User: One acidic side chain, an aspartate near the C-terminal end of the target, stands out in this site because so much of the starting nanobody gathers around it. The target is the MJ0042 family finger-like domain-containing protein from Micromonosporaceae, possibly one domain of it. What does this surface want from a binder? Here are the starting sequences.
Target: MPPDMRLRCTVCGQDYLAPYRNTVNGERFLLCAECDSVWLPGDDTSRPSGHSLSTVFAGHQFRPDEGDWDLIEPVPDGG
Starting nanobody: QVQLQESGGGLVQAGGSLRLSCAASGNTSSIFADGWYRQAPGKERELVAGIYGGVFTYYADSVKGRFTISRDNAKNTVYLQMNSLKPEDTAVYYCAVLLLRGRSMSDTDIYWGQGTQVTVSS

Co-folded model of the target and the binder:
């Protein structure tokens, strides 16, 4: 059987990583939606992340009804 | 719903280079990852390289530093640049794409190309 292309989260082990974009600065990252761990371009996904959504948006001035998840969007490669 | 067409395979001397292309057509908007697999005679198909969200890359240890995966989103085409080729790289190379069927990453489909032969002579 061919190996699975999906990247499993090396922090929590409970979900796969999906590509997202930071809508504030345009930067792409991989995110585990289960534990909010983040891998930036150049990070090694086989190792636990040193980043999370909260560290990505540290210093951001949120509106009262705004959270980290409101500032990101999924990034498909096609289309 | 997605059709994949590989090209760029062939016969090359050891130490040489080839560039594989995989053009996707059909319902391509849900593709979130592209990969290249290879299968040598009598061996299981193995993942060689992957690209996720157009920028994040994976490589098998046997090809790191020699192969580069990239994607042209405007053409819906993924490439595998293969340098410093060795006879052990001889295989049929298959492109593959992952599509989300629904909202969960567990709910994905894989589509395969028909394969392109790469032969590296010593």
């Amino acid at each position: 059987m061919p190996p699975d292309m999906r990247l499993r989260c090396t922090v929590c082990g409970q979900d796969y990583l999906a590509p997202y974009r930071n809508t504030v600065n345009g930067e792409r990252f991989l995110l585990c939606a289960e534990c909010d761990s983040v891998w930036l371009p150049g990070d090694d996904t086989s190792r636990p992340s040193g980043h999370s959504l909260s560290t990505v948006f540290a210093g951001h001035q949120f509106r009262p009804d705004e959270g980290d998840w409101d500032l990101i969007e999924p990034v498909p490669d096609g289309g | 719903q997605v059709q994949l067409q590989e090209s760029g395979g062939g016969l090359v001397q050891a130490g040489g280079s080839l560039r594989l292309s995989c053009a996707a057509s059909g319902n391509t908007s849900s593709i979130f990852a592209d990969g290249w697999y290879r299968q040598a005679p009598g061996k299981e198909r193995e993942l060689v390289a992957g690209i996720y969200g157009g920028v994040f890359t994976y490589y098998a240890d046997s090809v790191k530093g020699r192969f580069t995966i990239s994607r042209d989103n405007a053409k819906n085409t993924v490439y595998l640049q293969m340098n410093s080729l060795k006879p052990e790289d001889t295989a049929v190379y298959y492109c593959a794409v992952l599509l989300l069927r629904g909202r969960s990453m567990s709910d994905t489909d894989i589509y395969w190309g028909q394969g392109t032969q790469v032969t590296v002579s010593s």

Expert: Both chains are numbered sequentially. The aspartate is the target's D77. In the starting design, the binder's I31, A33 and G53 reach it with backbone H-bonds, and the binder's R71 forms a salt bridge with it. The binder's D34 sits nearby with the same negative charge. Elsewhere, the binder's F56 covers the target's R28, F29, L30, L40 and P41, while its Y37, L47, Y52 and L98 surround the target's M5. Structures and outcomes alike are computed, not measured: plausible predictions from a structural model that nobody has verified.

User: Start at the edge of CDR1. What does S29F do?

Expert: It ranks about level with the baseline, which stays as it is. The binder's S29 only grazes the target's P76, and F29 does no more. The binder's L98 and S106 gain contacts with the target's R6, but the ranking doesn't move. A larger aromatic ring probably adds little where it finds no new surface to cover.

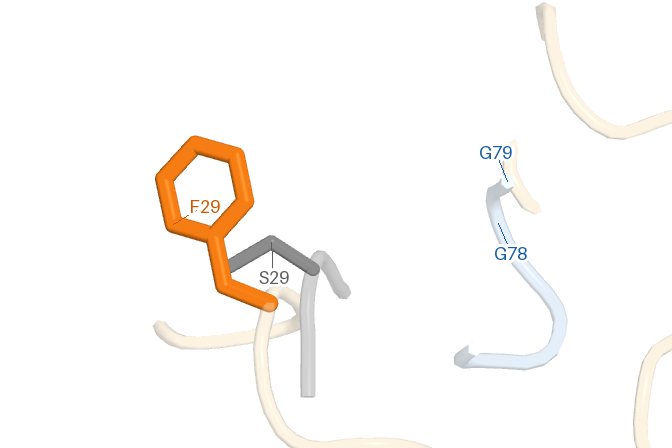
S29F in close-up, with the old side chain gray, the new one orange, and the target's G78 and G79 blue. Here and below, any dashes link polar atoms that lie close in one sampled model; the text follows the consensus of the predictions, so the two can differ.

User: Now CDR2, next to that aspartate. What about G53K?

Expert: Predicted affinity falls, so G53 stays. The binder's G53 makes backbone H-bonds to the target's R28 and D77, whereas K53 can't be placed with confidence. Lysine could in principle attract D77, but it also brings a positive charge towards R28, and that repulsion may be the problem.

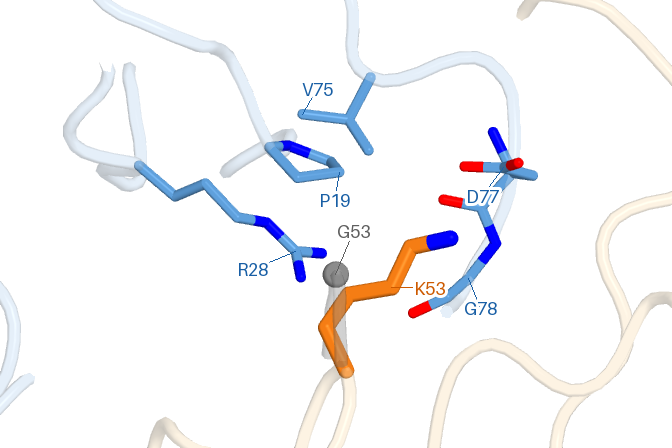
G53K in close-up, with the target's P19, R28, V75, D77 and G78.

User: The binder's D34 has the same charge as D77. What happens with D34N?

Expert: There is no clear change in predicted affinity, and the baseline keeps D34. This CDR1 aspartate sits near the target's D77 without a favorable contact. N34 removes the negative charge and forms an H-bond with D77. That looks like better chemistry, yet the contacts don't explain why the model sees no benefit.

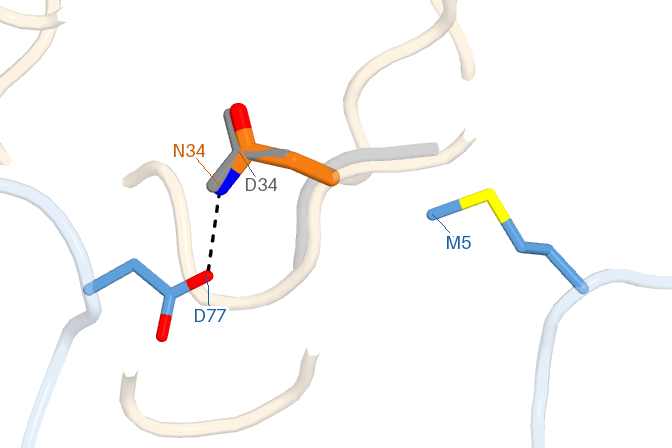
D34N in close-up, with the target's M5 and D77.

User: Also in CDR1, how does F32Y fare?

Expert: It scores above the baseline and is carried forward. The binder's F32 makes only light contact with the target's P19, P76 and D77. Y32 lies against L17, A18 and P19, and its side chain H-bonds to the backbone of L17. Tyrosine keeps the aromatic ring and adds a polar hydroxyl, which probably suits a surface offering both nonpolar side chains and exposed backbone.

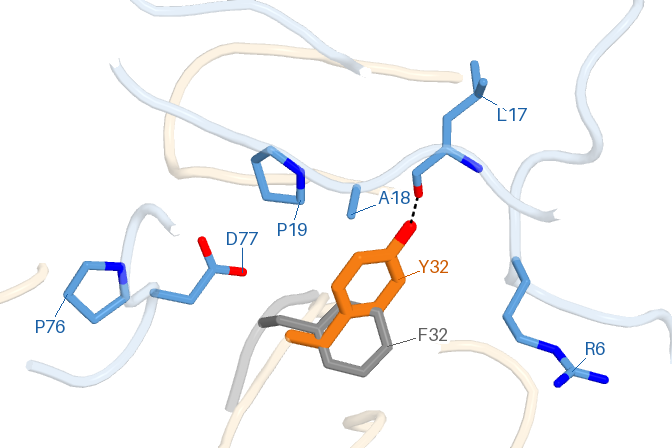
F32Y in close-up, with the target's R6, L17, A18, P19, P76 and D77.

User: With Y32 in the baseline, what does G35H do?

Expert: It ranks worse, and G35 is kept. The binder's G35, in CDR1, has only slight contact with the target's M5. H35 presses against M5 and H-bonds to its backbone. The binder's A96, I110 and W112 also move onto M5, while L47 leaves it. The contacts look richer, so they don't account for the lower ranking.

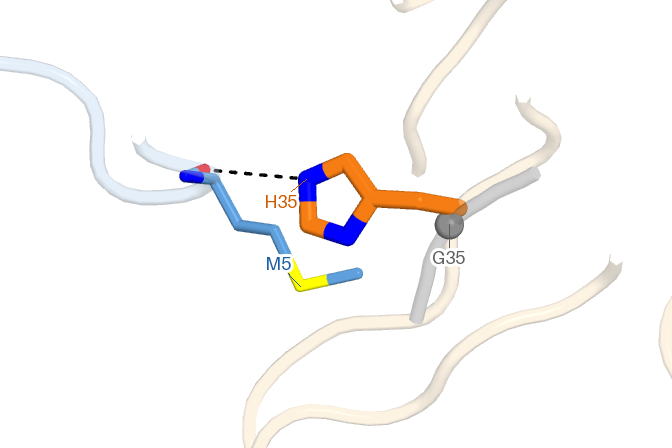
G35H in close-up, with the target's M5.

User: What about two mutations together, D34E and G54P?

Expert: Predicted affinity is lower, and neither mutation is kept. The binder's E34 is still an acid near the target's D77. In CDR2, G54 loses its backbone H-bond to D77, and P54 rests against R28 instead. The binder's T108 gains an H-bond to R6, but G53 loses its backbone H-bond to R28. The lost backbone H-bonds may contribute, though the pair can't show which mutation matters more.

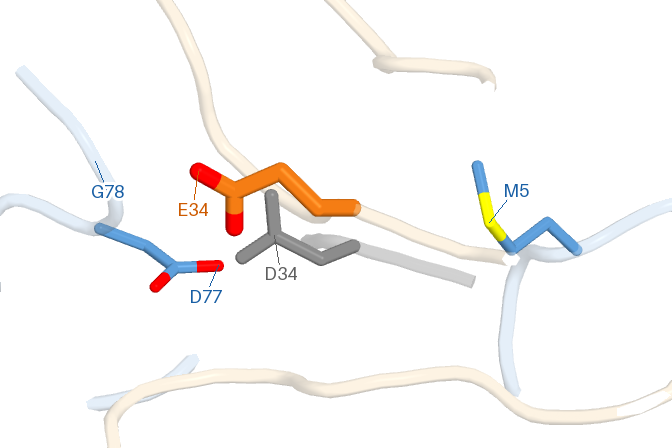
D34E in close-up, with the target's M5, D77 and G78.

User: And Y32H with V55E?

Expert: This design scores level with the baseline, so Y32 and V55 remain. H32 gives up the H-bond to the L17 backbone and shifts to the target's P19, V75 and P76. In CDR2, the binder's E55 keeps V55's contact with R28 and adds a salt bridge to it. The binder's R71 and N73 also gain contacts around D77 and G78. Losses at one position may offset gains at another, but the pair can't separate them.

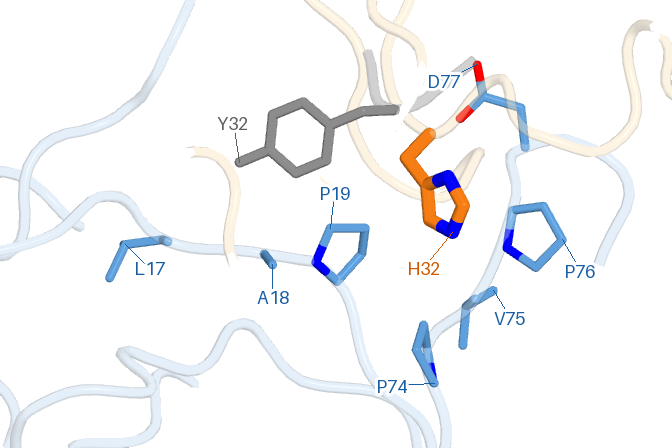
Y32H in close-up, with the target's L17, A18, P19, P74, V75, P76 and D77.

User: Back to position 34, this time with the charge reversed. What does D34K do?

Expert: It ranks below the baseline, which keeps D34. A positive side chain might be expected to pair with the target's D77, but the model shows no such contact. K34 merely skims M5, and the binder's G53 loses its backbone H-bond to D77. Opposite charge probably doesn't help here unless the side chain actually reaches its partner.

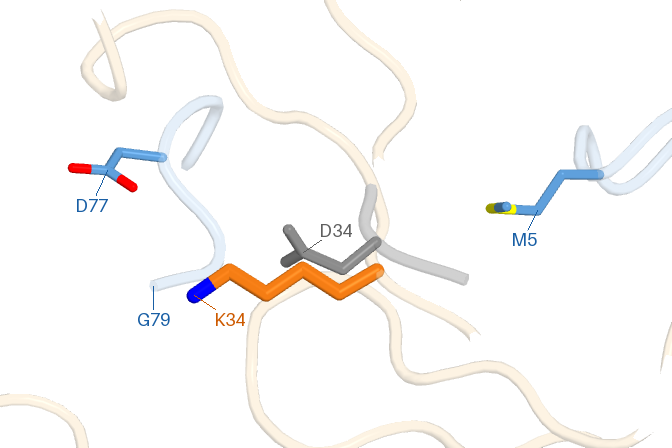
D34K in close-up, with the target's M5, D77 and G79.

User: What about G35L?

Expert: It scores far below the baseline, and G35 stays. The binder's G35 lies beside the target's M5 with little contact. L35 is nonpolar, as M5 is, but the model can't place it confidently. Its added bulk may not fit at this spot in the current pose.

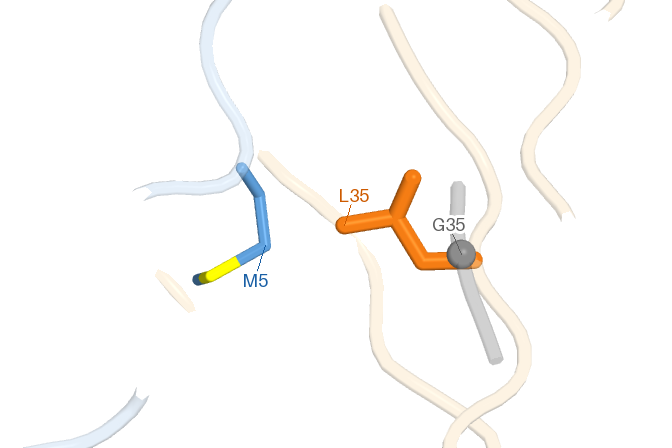
G35L in close-up, with the target's M5.

User: Turning to CDR3, what does T108G change?

Expert: Very little: predicted affinity holds steady, and T108 remains in the baseline. The binder's T108 has only a light contact with the target's R6, and G108 has no lasting one. Elsewhere, the binder's N73 reaches G78, while R103 meets W69 and makes a backbone H-bond to Y20. Losing such a slight contact probably costs little.

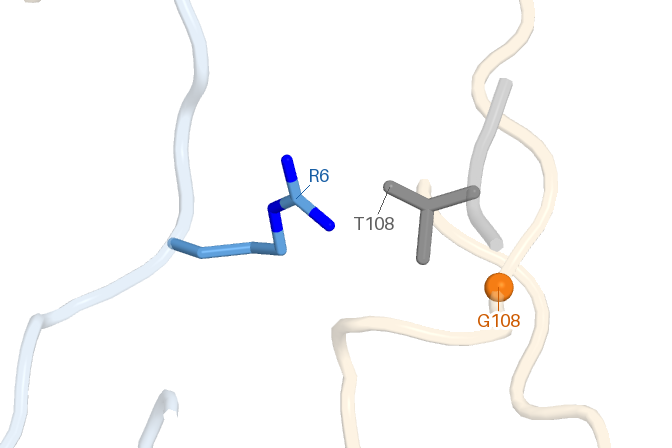
T108G in close-up, with the target's R6.

User: How about charges at two positions, G54R and T108D?

Expert: Predicted affinity falls, and both mutations are dropped. The binder's R54 keeps the backbone H-bond to the target's D77 and rests against it, but also sits near the like-charged R28. D108 forms a salt bridge with R6, while the binder's M105 loses its backbone H-bond to that same residue. One new salt bridge may not repay what is disturbed around it, and the two mutations can't be judged separately.

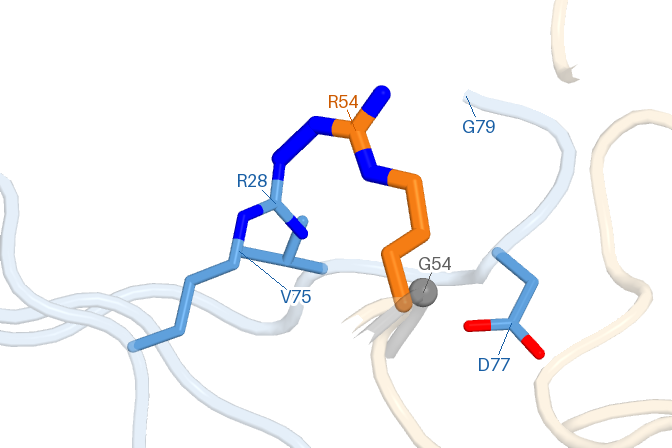
G54R in close-up, with the target's R28, V75, D77 and G79.

User: What happens with Y32D?

Expert: This design ranks worse, so Y32 is kept. Y32 H-bonds to the target's L17 backbone and covers L17, A18 and P19. D32 retains only the contact with P19, although the binder's S104 gains an H-bond to D15. A small, charged side chain is probably a poor substitute for an aromatic ring on this largely nonpolar patch.

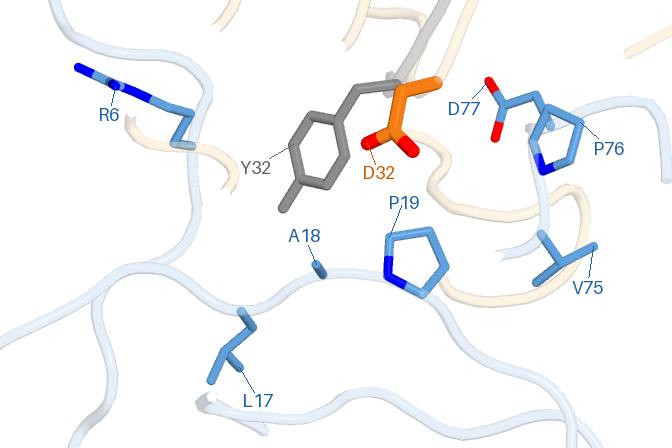
Y32D in close-up, with the target's R6, L17, A18, P19, V75, P76 and D77.

User: And G35I?

Expert: It scores below the baseline, which still has G35. I35 does rest against the target's M5, and the binder's I110 and W112 join it there. The binder's Y58 reaches L7, but W112 leaves P2. More nonpolar contact with M5 doesn't bring a better ranking, and the contacts don't say why.

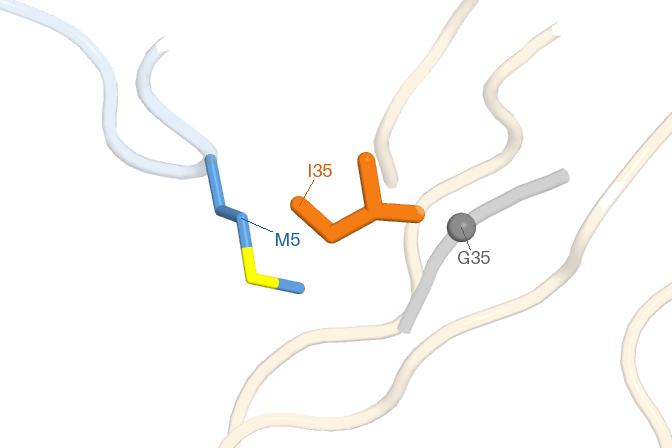
G35I in close-up, with the target's M5.

User: Does the picture change when G35H is paired with G54S?

Expert: No, predicted affinity is again lower than the baseline's, and both glycines stay. Neither H35 nor S54 can be placed with confidence. The baseline's G54 makes a backbone H-bond to the target's D77, which is no longer assured. That may contribute, but the pair doesn't isolate the cause.

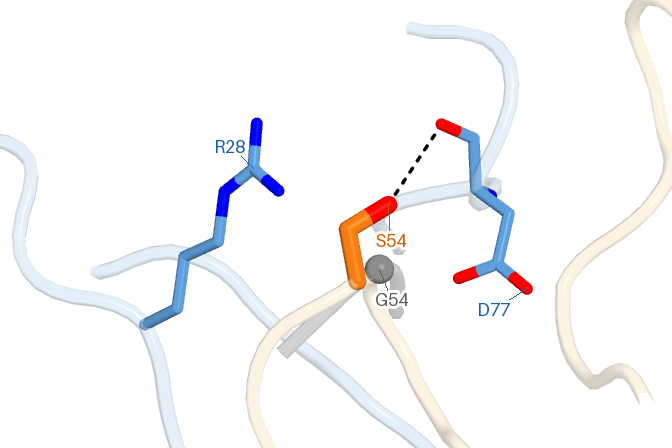
G54S in close-up, with the target's R28 and D77.

User: What about G35H with G53L?

Expert: Predicted affinity rises, and both mutations join the baseline. The whole pose shifts. The binder's H35 rests against the target's M5, and L53 covers P19 and L30 in place of G53's backbone H-bonds to R28 and D77. The binder's Y32 now meets L30, F56 meets W39 and L100 meets P19. D34 is no longer close to D77, while Y37 loses its H-bond to the P3 backbone and L47 leaves M5. Extra nonpolar cover probably helps. G35H alone ranked worse, so the gain depends on its company, but G53L alone is untested.

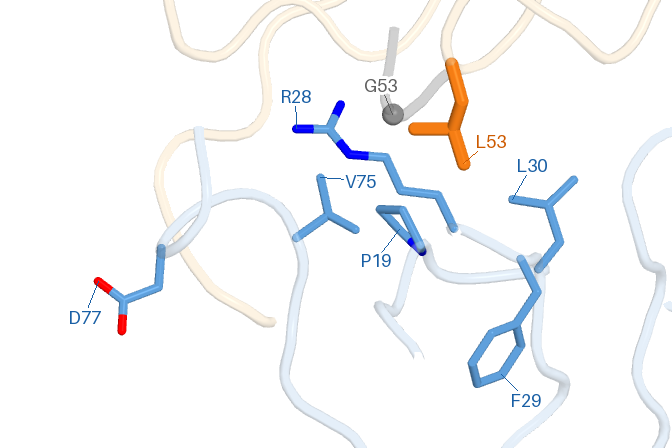
G53L in close-up, with the target's P19, R28, F29, L30, V75 and D77.

User: On this shifted baseline, what does Y32W do?

Expert: It ranks far worse, and Y32 stays. The binder's Y32 H-bonds to the target's L17 backbone and lies against P19 and L30. W32 has no reliable placement. It is aromatic too, but it is larger and lacks tyrosine's hydroxyl, so aromaticity alone is probably not enough.

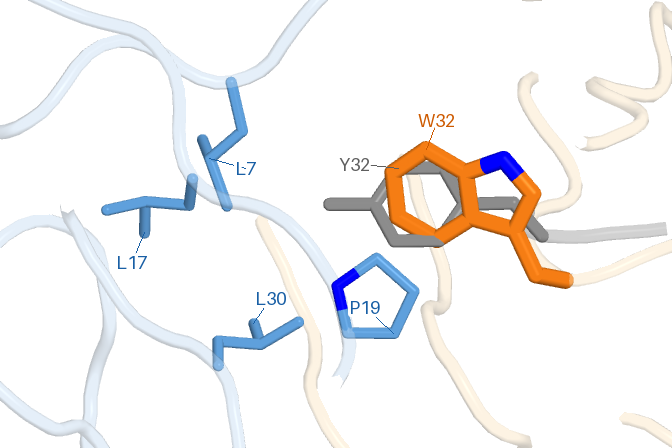
Y32W in close-up, with the target's L7, L17, P19 and L30.

User: And V55I, in CDR2?

Expert: It scores above the baseline and is carried forward. In the shifted pose, the binder's V55 just brushes the target's P41, while I55 makes firm contact with both P41 and R28. Isoleucine is slightly larger and equally nonpolar, which probably lets it fill space that valine leaves open.

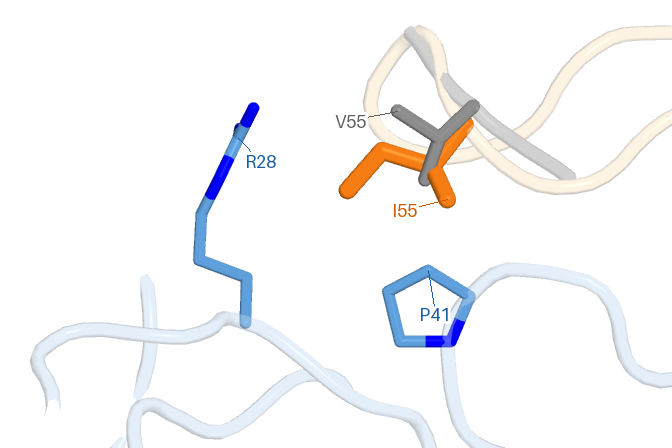
V55I in close-up, with the target's R28 and P41.

User: What do two arginines do, Y32R and L98R?

Expert: Predicted affinity falls far below the baseline's, so Y32 and L98 remain. They supply the H-bond to the target's L17 backbone and the contacts with P19, L30 and M5. Neither arginine can be placed with confidence. Adding two positive charges to a site that already contains the target's R6 and R28 is probably unfavorable, though the separate effects are unknown.

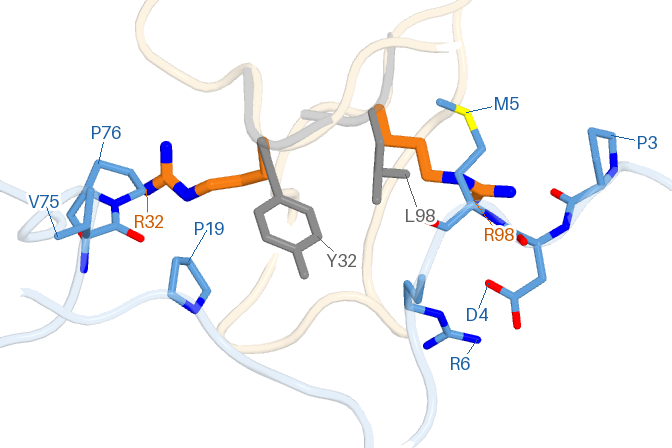
Y32R and L98R laid onto the earlier design's pose, with the target's P3, D4, M5, R6, P19, V75 and P76.

User: How does Y58I with S106R rank?

Expert: It ranks better, and both mutations are carried forward. In CDR2, the binder's Y58 has no lasting contact with the target, whereas I58 rests against L7. In CDR3, R106 touches the target's R6 as lightly as S106 did. The new nonpolar contact at L7 is the more visible change, but the pair doesn't prove that it brings the gain.

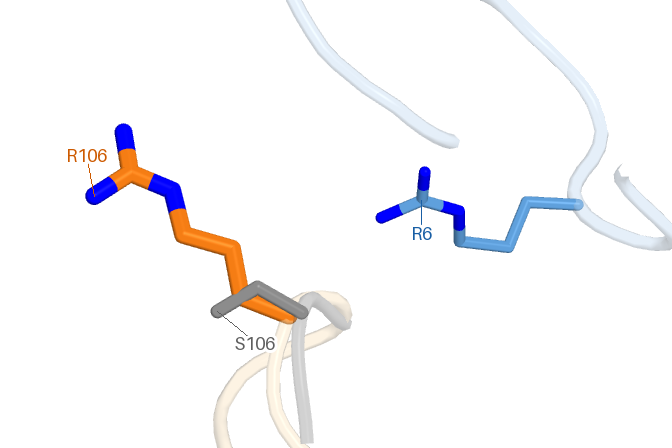
S106R in close-up, with the target's R6.

User: Which design is best overall?

Expert: This last one, carrying F32Y, G35H, G53L, V55I, Y58I and S106R. Its predicted affinity is far higher than the starting design's, and its modelled interface is confident.
Final nanobody: QVQLQESGGGLVQAGGSLRLSCAASGNTSSIYADHWYRQAPGKERELVAGIYLGIFTIYADSVKGRFTISRDNAKNTVYLQMNSLKPEDTAVYYCAVLLLRGRSMRDTDIYWGQGTQVTVSS

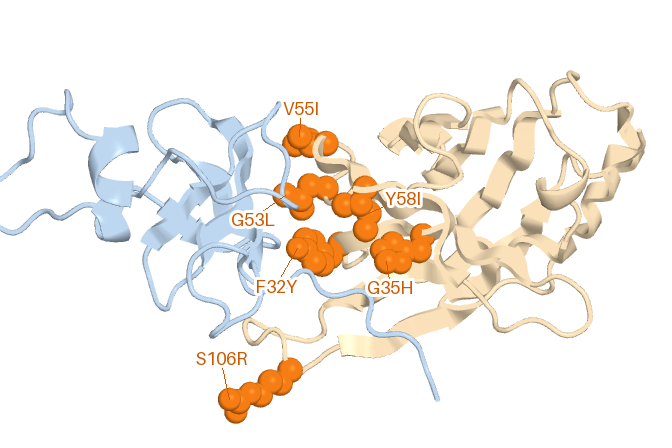
The whole final complex, with the target pale blue, the binder pale orange, and the side chains that differ from the start as orange spheres.

User: So what does this target want from a binder, and does D77 still matter?

Expert: The predictions favor nonpolar cover with a few well-placed H-bonds. D77 is less central than it first appears: the final interface shows no contact with it, and neither N34 nor K34 improved on D34.

At position 32, they favor tyrosine, which covers P19 and L30 and H-bonds to the L17 backbone. Phenylalanine, aspartate and tryptophan all rank lower, while arginine and histidine were tried only alongside other mutations. In CDR2, a nonpolar side chain suits position 55, where isoleucine beats valine against R28 and P41. Leucine at 53 looks promising against P19, but only together with H35; lysine there ranks worse. F56, never varied, spans F29, L30, W39, L40, P41 and T45, so keeping a large aromatic there seems sensible. I58 adds contact with L7, though its benefit isn't separated from that of R106.

Around M5, the final design gathers H35, A96, L98 and I110. Position 35 needs care: histidine, leucine and isoleucine all rank worse without L53. M105 is worth preserving too, for its backbone H-bond to R6 and its contacts with Y16 and A18.

The predictions advise against adding positive charge near R6 and R28 without a clear partner, though R106 is tolerated in its pair. They also favor leaving G54 alone, since every design that changes it ranks worse, always with a second mutation present. Finally, a new contact is not a gain in itself: several designs add H-bonds or salt bridges and still rank no better.